# Reshaping an antibody against a STAS protein

The starting design is an antibody Fv that sits on its target mainly through the heavy chain. CDR-H2 covers a hydrophobic, helical patch, with CDR-H1 alongside, while CDR-H3 follows a target loop and reaches toward an acidic stretch of helix.

The target is a sulfate transporter/antisigma-factor antagonist (STAS) protein from Bacillota: MLNIKTERQKGKISFSLSGQFDMGTADILEDAVENEDLTGVQSIAFVLSKLEFIDSTGIGELIKYYRKFAGQGITMELINENPEIEEVLELIGVREIMAEN

The starting Fv: VH: EVQLVQSGGDLVQPGGSLRLSCAVSGFDDDIDFMTWVRQAPGRGLEWVSLIFLEGHPKYADSVKGRFTISRDNSKNTLYLQMNSLRVEDTAVYYCARVHISTRRRAYFDYWGQGTLVTVSS VL: DIQMTQSPSALSASVGDRVTITCQASQDISKYLNWYQQKPGKAPKLLIYDASKLYTGVPSRFSGGGSGTDFTFTISSLQPEDIATYYCHQFRGNQATFGQGTKVELK

Predicted starting complex, target first:
Amino acid sequence: MLNIKTERQKGKISFSLSGQFDMGTADILEDAVENEDLTGVQSIAFVLSKLEFIDSTGIGELIKYYRKFAGQGITMELINENPEIEEVLELIGVREIMAEN
Amino acid sequence: EVQLVQSGGDLVQPGGSLRLSCAVSGFDDDIDFMTWVRQAPGRGLEWVSLIFLEGHPKYADSVKGRFTISRDNSKNTLYLQMNSLRVEDTAVYYCARVHISTRRRAYFDYWGQGTLVTVSS
Amino acid sequence: DIQMTQSPSALSASVGDRVTITCQASQDISKYLNWYQQKPGKAPKLLIYDASKLYTGVPSRFSGGGSGTDFTFTISSLQPEDIATYYCHQFRGNQATFGQGTKVELK
């Protein structure tokens, strides 16, 4: 089960993810993102601190959004305090790809 | 349908070089994590190399410094550049997709058909 | 590196027999062990991940178990199409290792 809390401020959208982010739940994030009007949005944050699990599908979705938003001039960041999630992000190189932007 | 189509296998002399290719199609995402696994004739499977995102390769000790894994995302193609080849590098080389999750759990779920590399004088 | 040791190296069995293969890791790998099947001339095929979970489309006669360092793989009733070599496999970060394989043949 993946739960998403969406918070919107002027020019910014934050998606807070909790639960399981994998092939079975990726559509939940896709729906949440597609339900938002990106007109005037300058930055998007994905908050991963309460995720319990992420796999290659979930990580691939985040990278796909990073590339999509970069192409639209939208800054994207991953905010995370869970060391198990951070370990896999670092192993795969997600932080390096996003820092190079 | 997911397909991994390999090419580039050949007969080469010791000390020679060869580049293997693995063309990938049929995935929903642009992002694939990939690995090379080899199998010497009559022997078991041996992991060779793995690549996550650009700049994050991993290598078996037996090939470090001689083999380079890389990927061209514009062509959806995985490469293995093999230099300073030795007779013991003779094997069928497979490419495969890597599934990874939290706690570094990984498995290889889609495999190419294999390509033979023979290193012989 | 974590070494993976399979037993036996080879076995012969009849159709309908229960087949059990073991895999021992040189270090605790929790439940993060995979099993692959390889038929002659073909690429390996993933059967089981996380010690006991069947991959999509894998027949229920295949099962796995164990944790820590000792793992088992079982075919509850051997079929002719199950003649193959079976490998255990682990990955923990920078290195992946396979067991040496177990060849299953018809008696």
């Amino acid at each position: 089960m993946l739960n998403i809390k969406t918070e919107r401020q002027k020019g910014k959208i934050s998606f807070s993810l909790s639960g399981q982010f994998d092939m079975g739940t990726a559509d939940i994030l896709e729906d949440a993102v597609e339900n938002e009007d990106l007109t005037g949005v300058q930055s998007i944050a994905f908050v991963l601190s309460k995720l319990e699990f992420i796999d290659s599908t979930g990580i691939g979705e985040l990278i796909k959004y990073y590339r999509k938003f970069a192409g639209q001039g939208i800054t994207m960041e991953l905010i995370n305090e869970n060391p198990e999630i951070e370990e896999v992000l670092e192993l795969i190189g997600v932080r390096e790809i996003m820092a190079e932007n | 349908e997911v397909q991994l189509v390999q090419s580039g296998g050949d007969l080469v002399q010791p000390g020679g070089s060869l580049r293997l290719s693995c063309a990938v199609s049929g995935f929903d995402d642009d992002i694939d994590f990939m690995t090379w696994v080899r199998q010497a004739p009559g022997r078991g499977l041996e992991w060779v190399s793995l690549i996550f995102l650009e700049g994050h390769p991993k290598y078996a000790d037996s090939v470090k410094g001689r083999f380079t894994i890389s990927r061209d995302n514009s062509k959806n193609t995985l490469y293995l550049q093999m230099n300073s080849l030795r007779v013991e590098d003779t094997a069928v080389y497979y490419c495969a997709r890597v599934h990874i999750s939290t706690r570094r759990r990984a498995y290889f779920d889609y495999w190419g058909q294999g390509t033979l590399v023979t290193v012989s004088s | 590196d974590i070494q993976m040791t399979q037993s036996p190296s080879a076995l012969s069995a009849s159709v309908g027999d229960r087949v059990t293969i073991t895999c021992q890791a040189s270090q605790d790998i929790s439940k993060y062990l995979n099993w692959y099947q390889q038929k002659p001339g073909k690429a390996p095929k993933l059967l089981i991940y996380d010690a006991s979970k069947l991959y999509t489309g894998v027949p229920s006669r295949f099962s796995g178990g164990g944790s820590g360092t000792d793992f088992t793989f079982t075919i509850s009733s051997l079929q002719p199409e199950d003649i193959a070599t079976y490998y255990c496999h682990q990955f923990r970060g920078n290195q992946a290792t396979f067991g040496q394989g177990t060849k299953v043949e018809l008696k």

HC and LC mark the antibody's heavy and light chains, each numbered sequentially rather than by an antibody scheme. Every structure and binding outcome here comes from computation, not experiment. Each trial modifies the best design so far, called the template.

## 1. HC Ile100Asn/Arg105Val

With HC Ile100Asn/Arg105Val, computed binding goes down sharply. In the template, HC Ile100 rests against target Val88 and Ile92 while its backbone hydrogen-bonds to target Ser56, and HC Arg105 lies against target Phe53. The variant cannot be placed reliably. A polar amide probably suits that greasy patch poorly, though either substitution could be responsible.

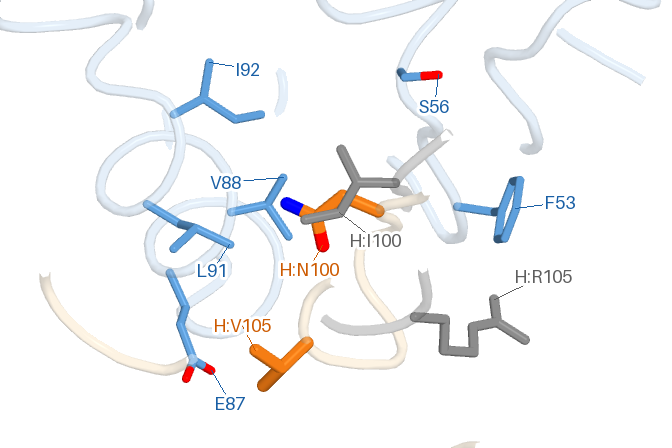
HC Ile100Asn/Arg105Val near target Phe53, Ser56, Val88 and Ile92, with old side chains gray, new ones orange and target residues blue. Here and below, any dashes link polar atoms that lie close in one sampled model; the description keeps to bonds found in a majority of the models.

## 2. HC Phe33Ala

Predicted binding is weaker with HC Phe33Ala. The phenyl ring touches target Ser56 and Ile92, whereas alanine holds neither. HC Asp32 picks up both contacts, but HC Leu53 loses target Ile63 and Val94, along with its backbone hydrogen bond to Ile92. The ring may both cover the target and help seat CDR-H2.

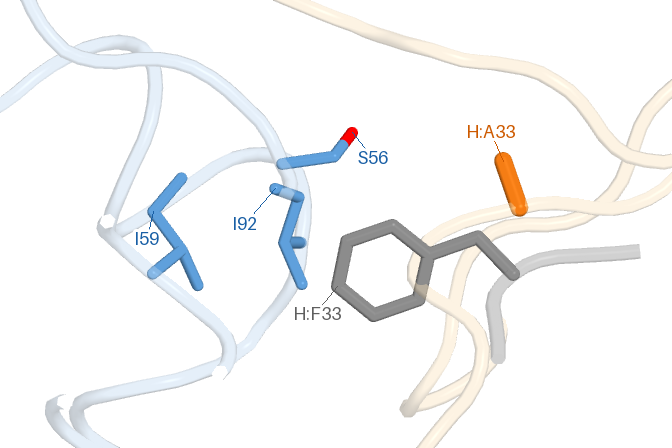
HC Phe33Ala beside target Ser56, Ile59 and Ile92.

## 3. HC His99Thr/Arg104Tyr

HC His99Thr/Arg104Tyr sends computed binding down. HC His99 hydrogen-bonds to target Asp55, while the shorter threonine only grazes Ser56. Tyrosine gives up HC Arg104's salt bridge to target Glu87 and its contact with Leu91. Next door, HC Arg103 also lets go of target Glu84, so the cost could come from several places along the loop.

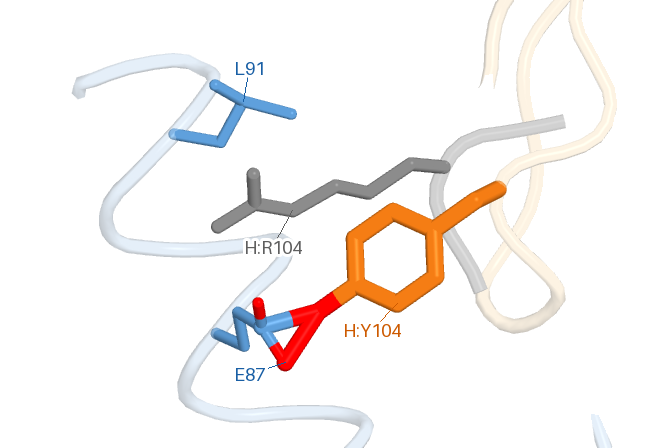
HC Arg104Tyr beside target Glu87 and Leu91.

## 4. HC His99Glu/LC Asn94Thr

Pairing HC His99Glu with LC Asn94Thr makes predicted binding weaker. Glutamate finds a hydrogen bond to target Ser56, but puts a negative charge beside Asp55, the histidine's former partner. LC position 94 only brushes target Leu91 before and after. Repulsion between the acids is a plausible cause, although this pair does not isolate it.

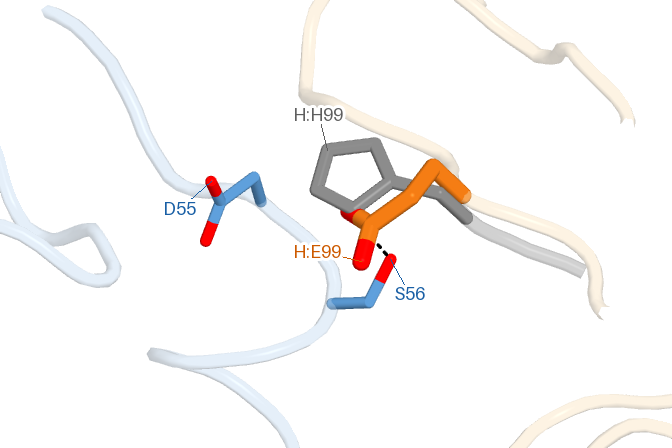
HC His99Glu with target Asp55 and Ser56.

## 5. HC His56Asp/Lys58Asn

Computed binding goes down with HC His56Asp/Lys58Asn. HC His56 lies over target Ile92 and Gly93 and hydrogen-bonds to Glu96, while HC Lys58 just reaches target Leu91. Neither replacement keeps a lasting contact. HC Glu54 gains a backbone hydrogen bond to target Ile92, but sits close to the similarly charged Glu96.

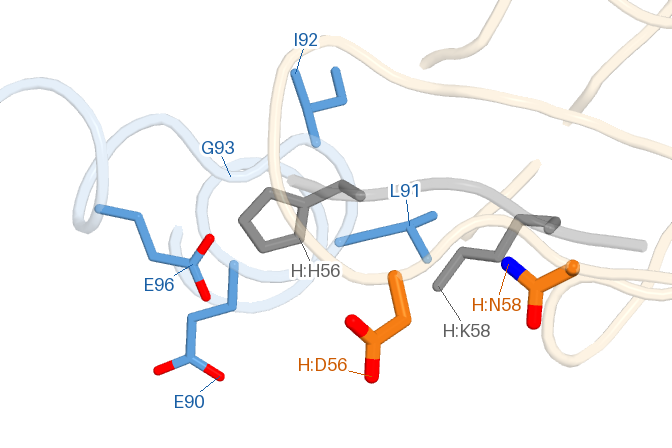
HC His56Asp/Lys58Asn near target Leu91, Ile92, Gly93 and Glu96.

## 6. HC Phe33His/Ser101Tyr

Predicted binding is much weaker for HC Phe33His/Ser101Tyr. Histidine makes the ring facing target Ile92 more polar, and tyrosine adds bulk where HC Ser101 meets target Phe53 and Asp55. No dependable structure emerges to separate these effects, though trial 2 suggests HC position 33 is sensitive.

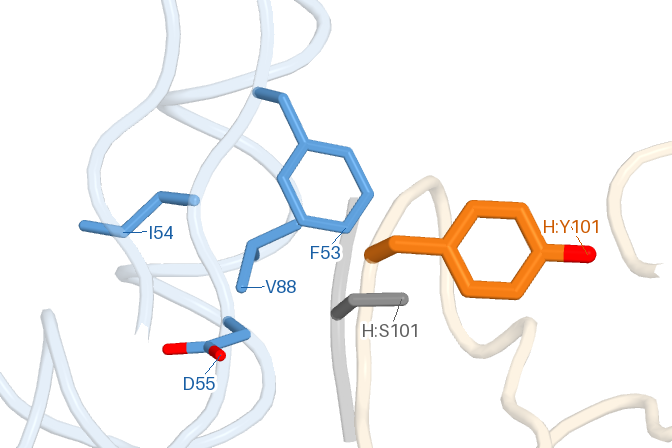
HC Ser101Tyr beside target Phe53, Ile54 and Asp55.

## 7. HC His56Asp

On its own, HC His56Asp takes computed binding down. The pattern of trial 5 returns: the histidine's contacts vanish, HC Glu54 sits near target Glu96, and HC Leu53 loses target Val94. The decline therefore needs no change at HC Lys58. An acid seems a poor replacement for a ring that can donate a hydrogen bond to glutamate.

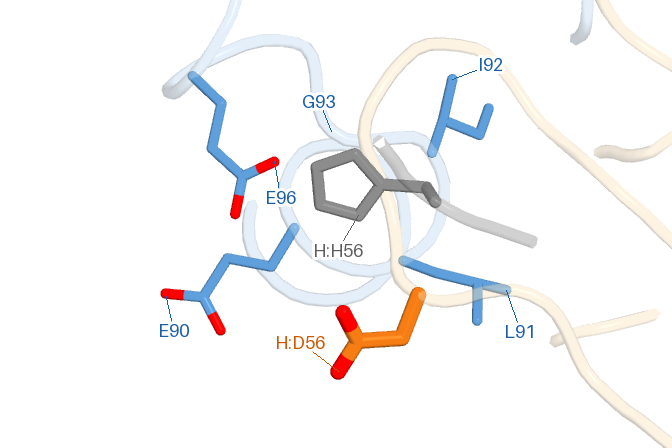
HC His56Asp with target Ile92, Gly93 and Glu96.

## 8. HC Leu53Pro/Thr102Leu

After HC Leu53Pro/Thr102Leu, computed binding goes far down. HC Leu53 normally nestles among target Ile63, Ile92, Gly93, Val94 and Ile97, and HC Thr102 pairs its backbone with target Ile54. Proline constrains the backbone and removes its amide hydrogen, while leucine replaces threonine's hydroxyl with extra bulk. Either could disturb the fit, but the variant's position is too uncertain to tell.

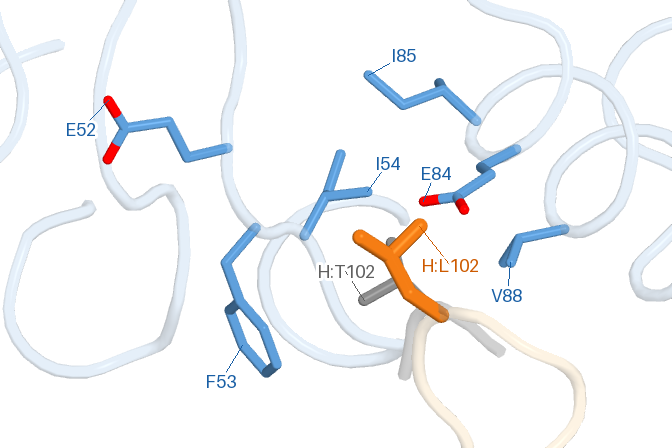
HC Thr102Leu among target Phe53, Ile54, Glu84 and Ile85.

## 9. HC Arg103Thr/LC Gly93Arg

HC Arg103Thr/LC Gly93Arg leaves predicted binding weaker. HC Arg103 lies against target Glu84 and forms a salt bridge with it, and threonine does neither. The new LC arginine finds no stable partner, where glycine skimmed target Leu91. Losing touch with target Glu84 may explain the decline, though the light chain could contribute.

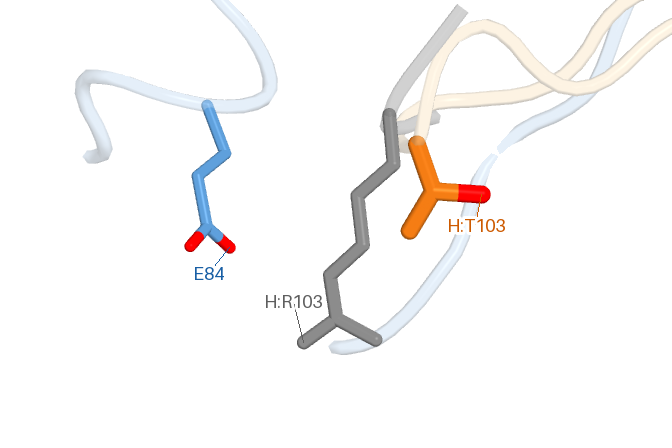
HC Arg103Thr beside target Glu84.

## 10. HC His99Tyr/Ser101Trp

Computed binding is essentially unchanged by HC His99Tyr/Ser101Trp. Tyrosine preserves the hydrogen bond to target Asp55, and tryptophan touches target Phe53 and Asp55 as serine did, so large rings can fit here. Nearby, gains and losses appear to cancel: HC Ile100 trades packing against target Ile92 for Ser56, and HC Thr102 reaches target Glu84 but loses Phe53 and its backbone pairing with Ile54. The starting design remains the template.

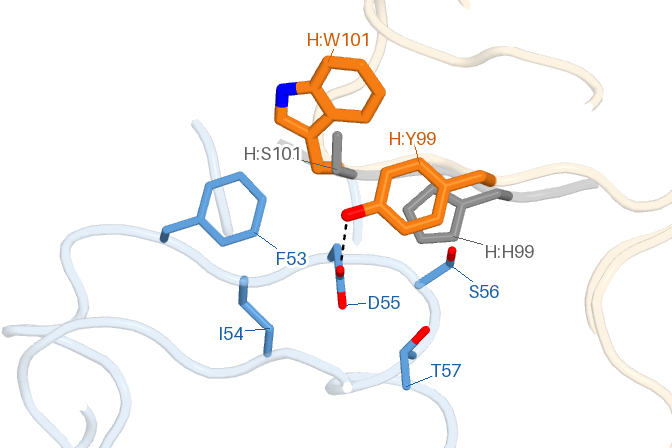
HC His99Tyr/Ser101Trp along target Phe53, Asp55 and Ser56.

## 11. LC Asn94Lys

Predicted binding is stronger with LC Asn94Lys, and this variant becomes the template. The contacts do not explain why. Asparagine grazes target Leu91, lysine has no persistent partner, and HC Arg104 even loses its salt bridge to target Glu87. Longer-range attraction to the acidic target is one possibility.

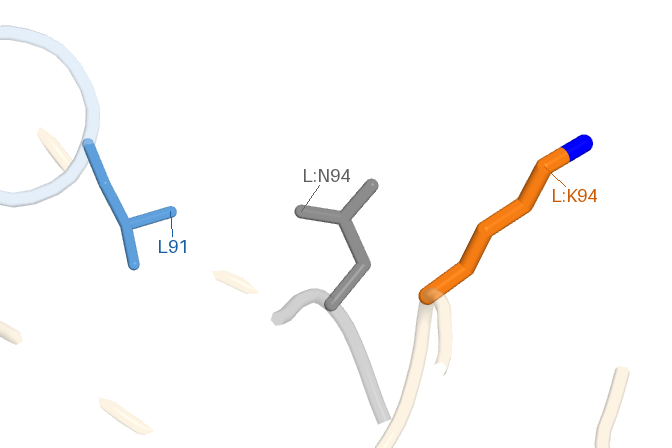
LC Asn94Lys near target Leu91.

## 12. HC Leu53Ile/Glu54Asp

HC Leu53Ile/Glu54Asp drives computed binding steeply down. Both substitutions look conservative, yet the antibody shifts on the target. Isoleucine loses leucine's hydrophobic contacts and its backbone hydrogen bond to target Ile92, while HC Ile31 and HC His56 lose packing too. A new salt bridge from HC Asp54 to target Arg67 does not make up the difference. Isoleucine's branch next to the backbone may fit this site poorly, though it is not tested alone.

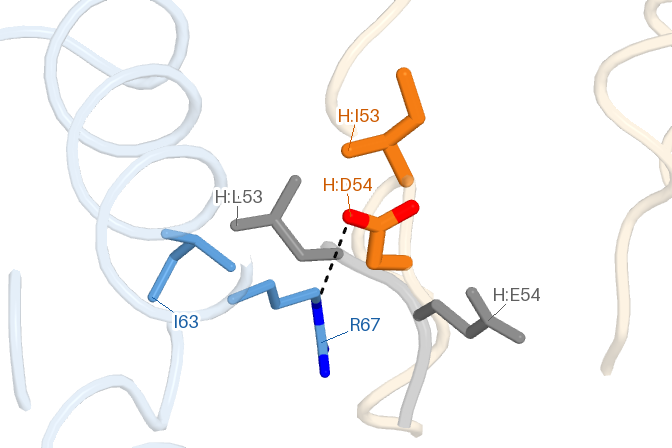
HC Leu53Ile/Glu54Asp near target Ile63 and Arg67, with the old binder laid onto the new pose.

## 13. HC His56Phe/Ser101His

With HC His56Phe/Ser101His, predicted binding is far weaker. Phenylalanine keeps a ring but cannot reproduce the histidine's hydrogen bond to target Glu96. The other substitution puts a polar ring where serine met target Phe53 and Asp55. The missing hydrogen bond donor would fit the HC His56Asp result, but without a trustworthy complex this remains a guess.

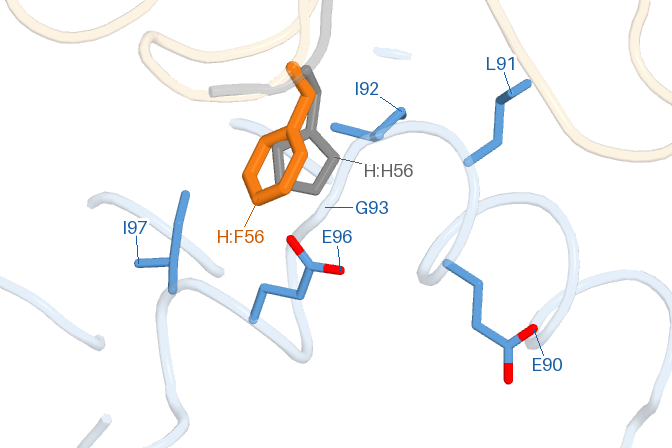
HC His56Phe beside target Ile92, Gly93 and Glu96.

## 14. HC Ser101Met/Arg104Gly

Computed binding goes up with HC Ser101Met/Arg104Gly, and both substitutions join the template. Methionine keeps serine's contacts with target Phe53 and Asp55, offering a flexible, nonpolar surface that may suit the phenyl ring. Glycine only skims target Val88 and Leu91, where arginine leaned on Leu91.

Their neighbors gain hydrogen bonds: HC Thr102 to the backbone of target Ile54, and HC Arg103, backbone to backbone, with target Glu84. Meanwhile HC His56 loses target Ile92 and HC Arg105 loses target Phe53. Glycine's flexibility may let the loop settle, but the credit belongs to the pair.

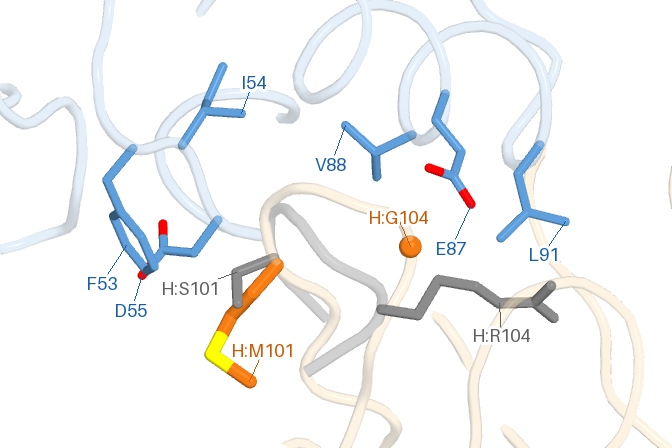
HC Ser101Met/Arg104Gly with target Phe53, Asp55, Val88 and Leu91.

## 15. HC Ile100Pro/Arg103Leu

Predicted binding becomes much weaker with HC Ile100Pro/Arg103Leu. In the template, HC Ile100 touches target Val88, Leu91 and Ile92 and bonds through its backbone to Ser56, while HC Arg103 holds target Glu84. The variant has no convincing placement. Proline could disrupt the bonding to target Ser56, and leucine may be a poor neighbor for an acid.

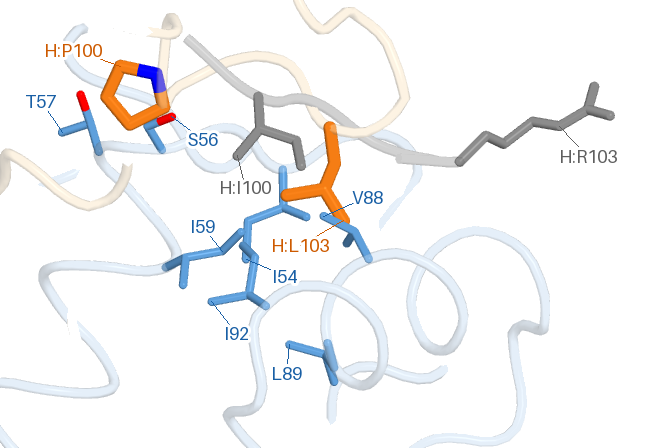
HC Ile100Pro/Arg103Leu laid onto the earlier design's pose, with target Ser56, Val88 and Ile92.

## 16. HC Asp32Asn/Arg103Asn

HC Asp32Asn/Arg103Asn makes predicted binding stronger, and both are kept. HC Asn103 retains the packing and backbone hydrogen bond with target Glu84, so that contact needs no positive charge. HC position 32 has no lasting target contact in either form, but nearby HC Asp29 gains a hydrogen bond to target Thr57, and HC Asp30 a salt bridge to target Lys64. Removing a charge from this acidic loop may help it rearrange, although neither substitution is isolated.

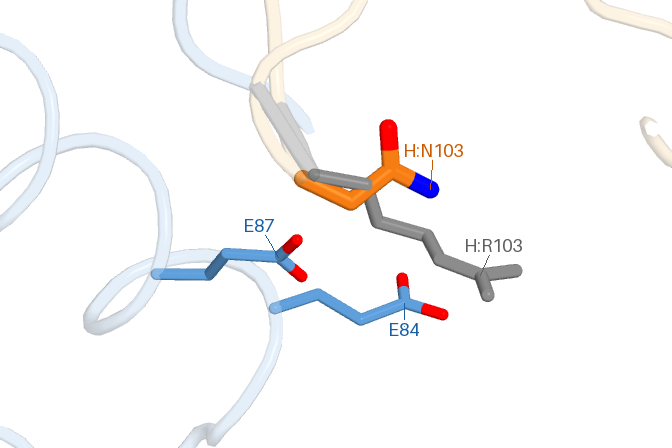
HC Arg103Asn beside target Glu84 and Glu87.

## The resulting design

The best design carries HC Asp32Asn/Ser101Met/Arg103Asn/Arg104Gly and LC Asn94Lys. Its predicted binding is far stronger than the starting design's, and its interface is modelled with confidence.

Its sequences: VH: EVQLVQSGGDLVQPGGSLRLSCAVSGFDDDINFMTWVRQAPGRGLEWVSLIFLEGHPKYADSVKGRFTISRDNSKNTLYLQMNSLRVEDTAVYYCARVHIMTNGRAYFDYWGQGTLVTVSS VL: DIQMTQSPSALSASVGDRVTITCQASQDISKYLNWYQQKPGKAPKLLIYDASKLYTGVPSRFSGGGSGTDFTFTISSLQPEDIATYYCHQFRGKQATFGQGTKVELK

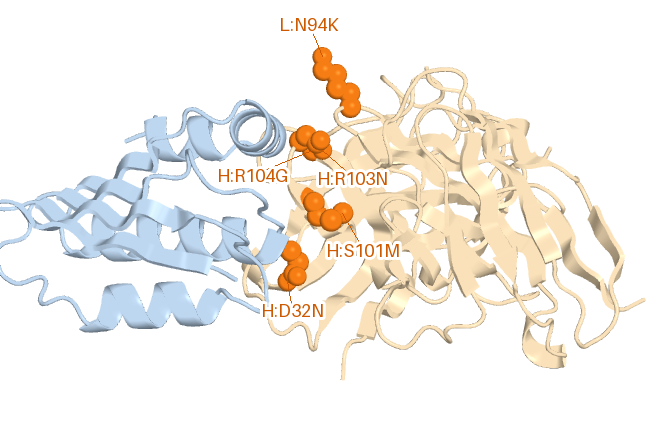
The whole final complex, with the target pale blue, the binder pale orange and side chains that differ from the start as orange spheres.

## What this target wants

The predictions favor a hydrophobic center around target Ile92, formed by aromatic HC Phe33 and Phe52 and aliphatic HC Leu53 and Ile100. At its edges they favor hydrogen bond donors facing acids: histidine at HC 56 for target Glu96, and histidine or perhaps tyrosine at HC 99 for target Asp55.

In CDR-H3, they favor backbone hydrogen bonds to target Ile54, Ser56 and Glu84. The best loop combines nonpolar HC Met101, small polar Thr102 and Asn103, and flexible Gly104, without its original salt bridges. Charge pairs instead link HC Asp30 to target Lys64 and LC Arg92 to target Glu87.

The clearest things to avoid are alanine at HC 33 and aspartate at HC 56, each of which weakens predicted binding alone. Paired substitutions also argue, less directly, against an acid at HC 99, proline or asparagine at HC 100, and replacing HC Leu53 with proline or even isoleucine.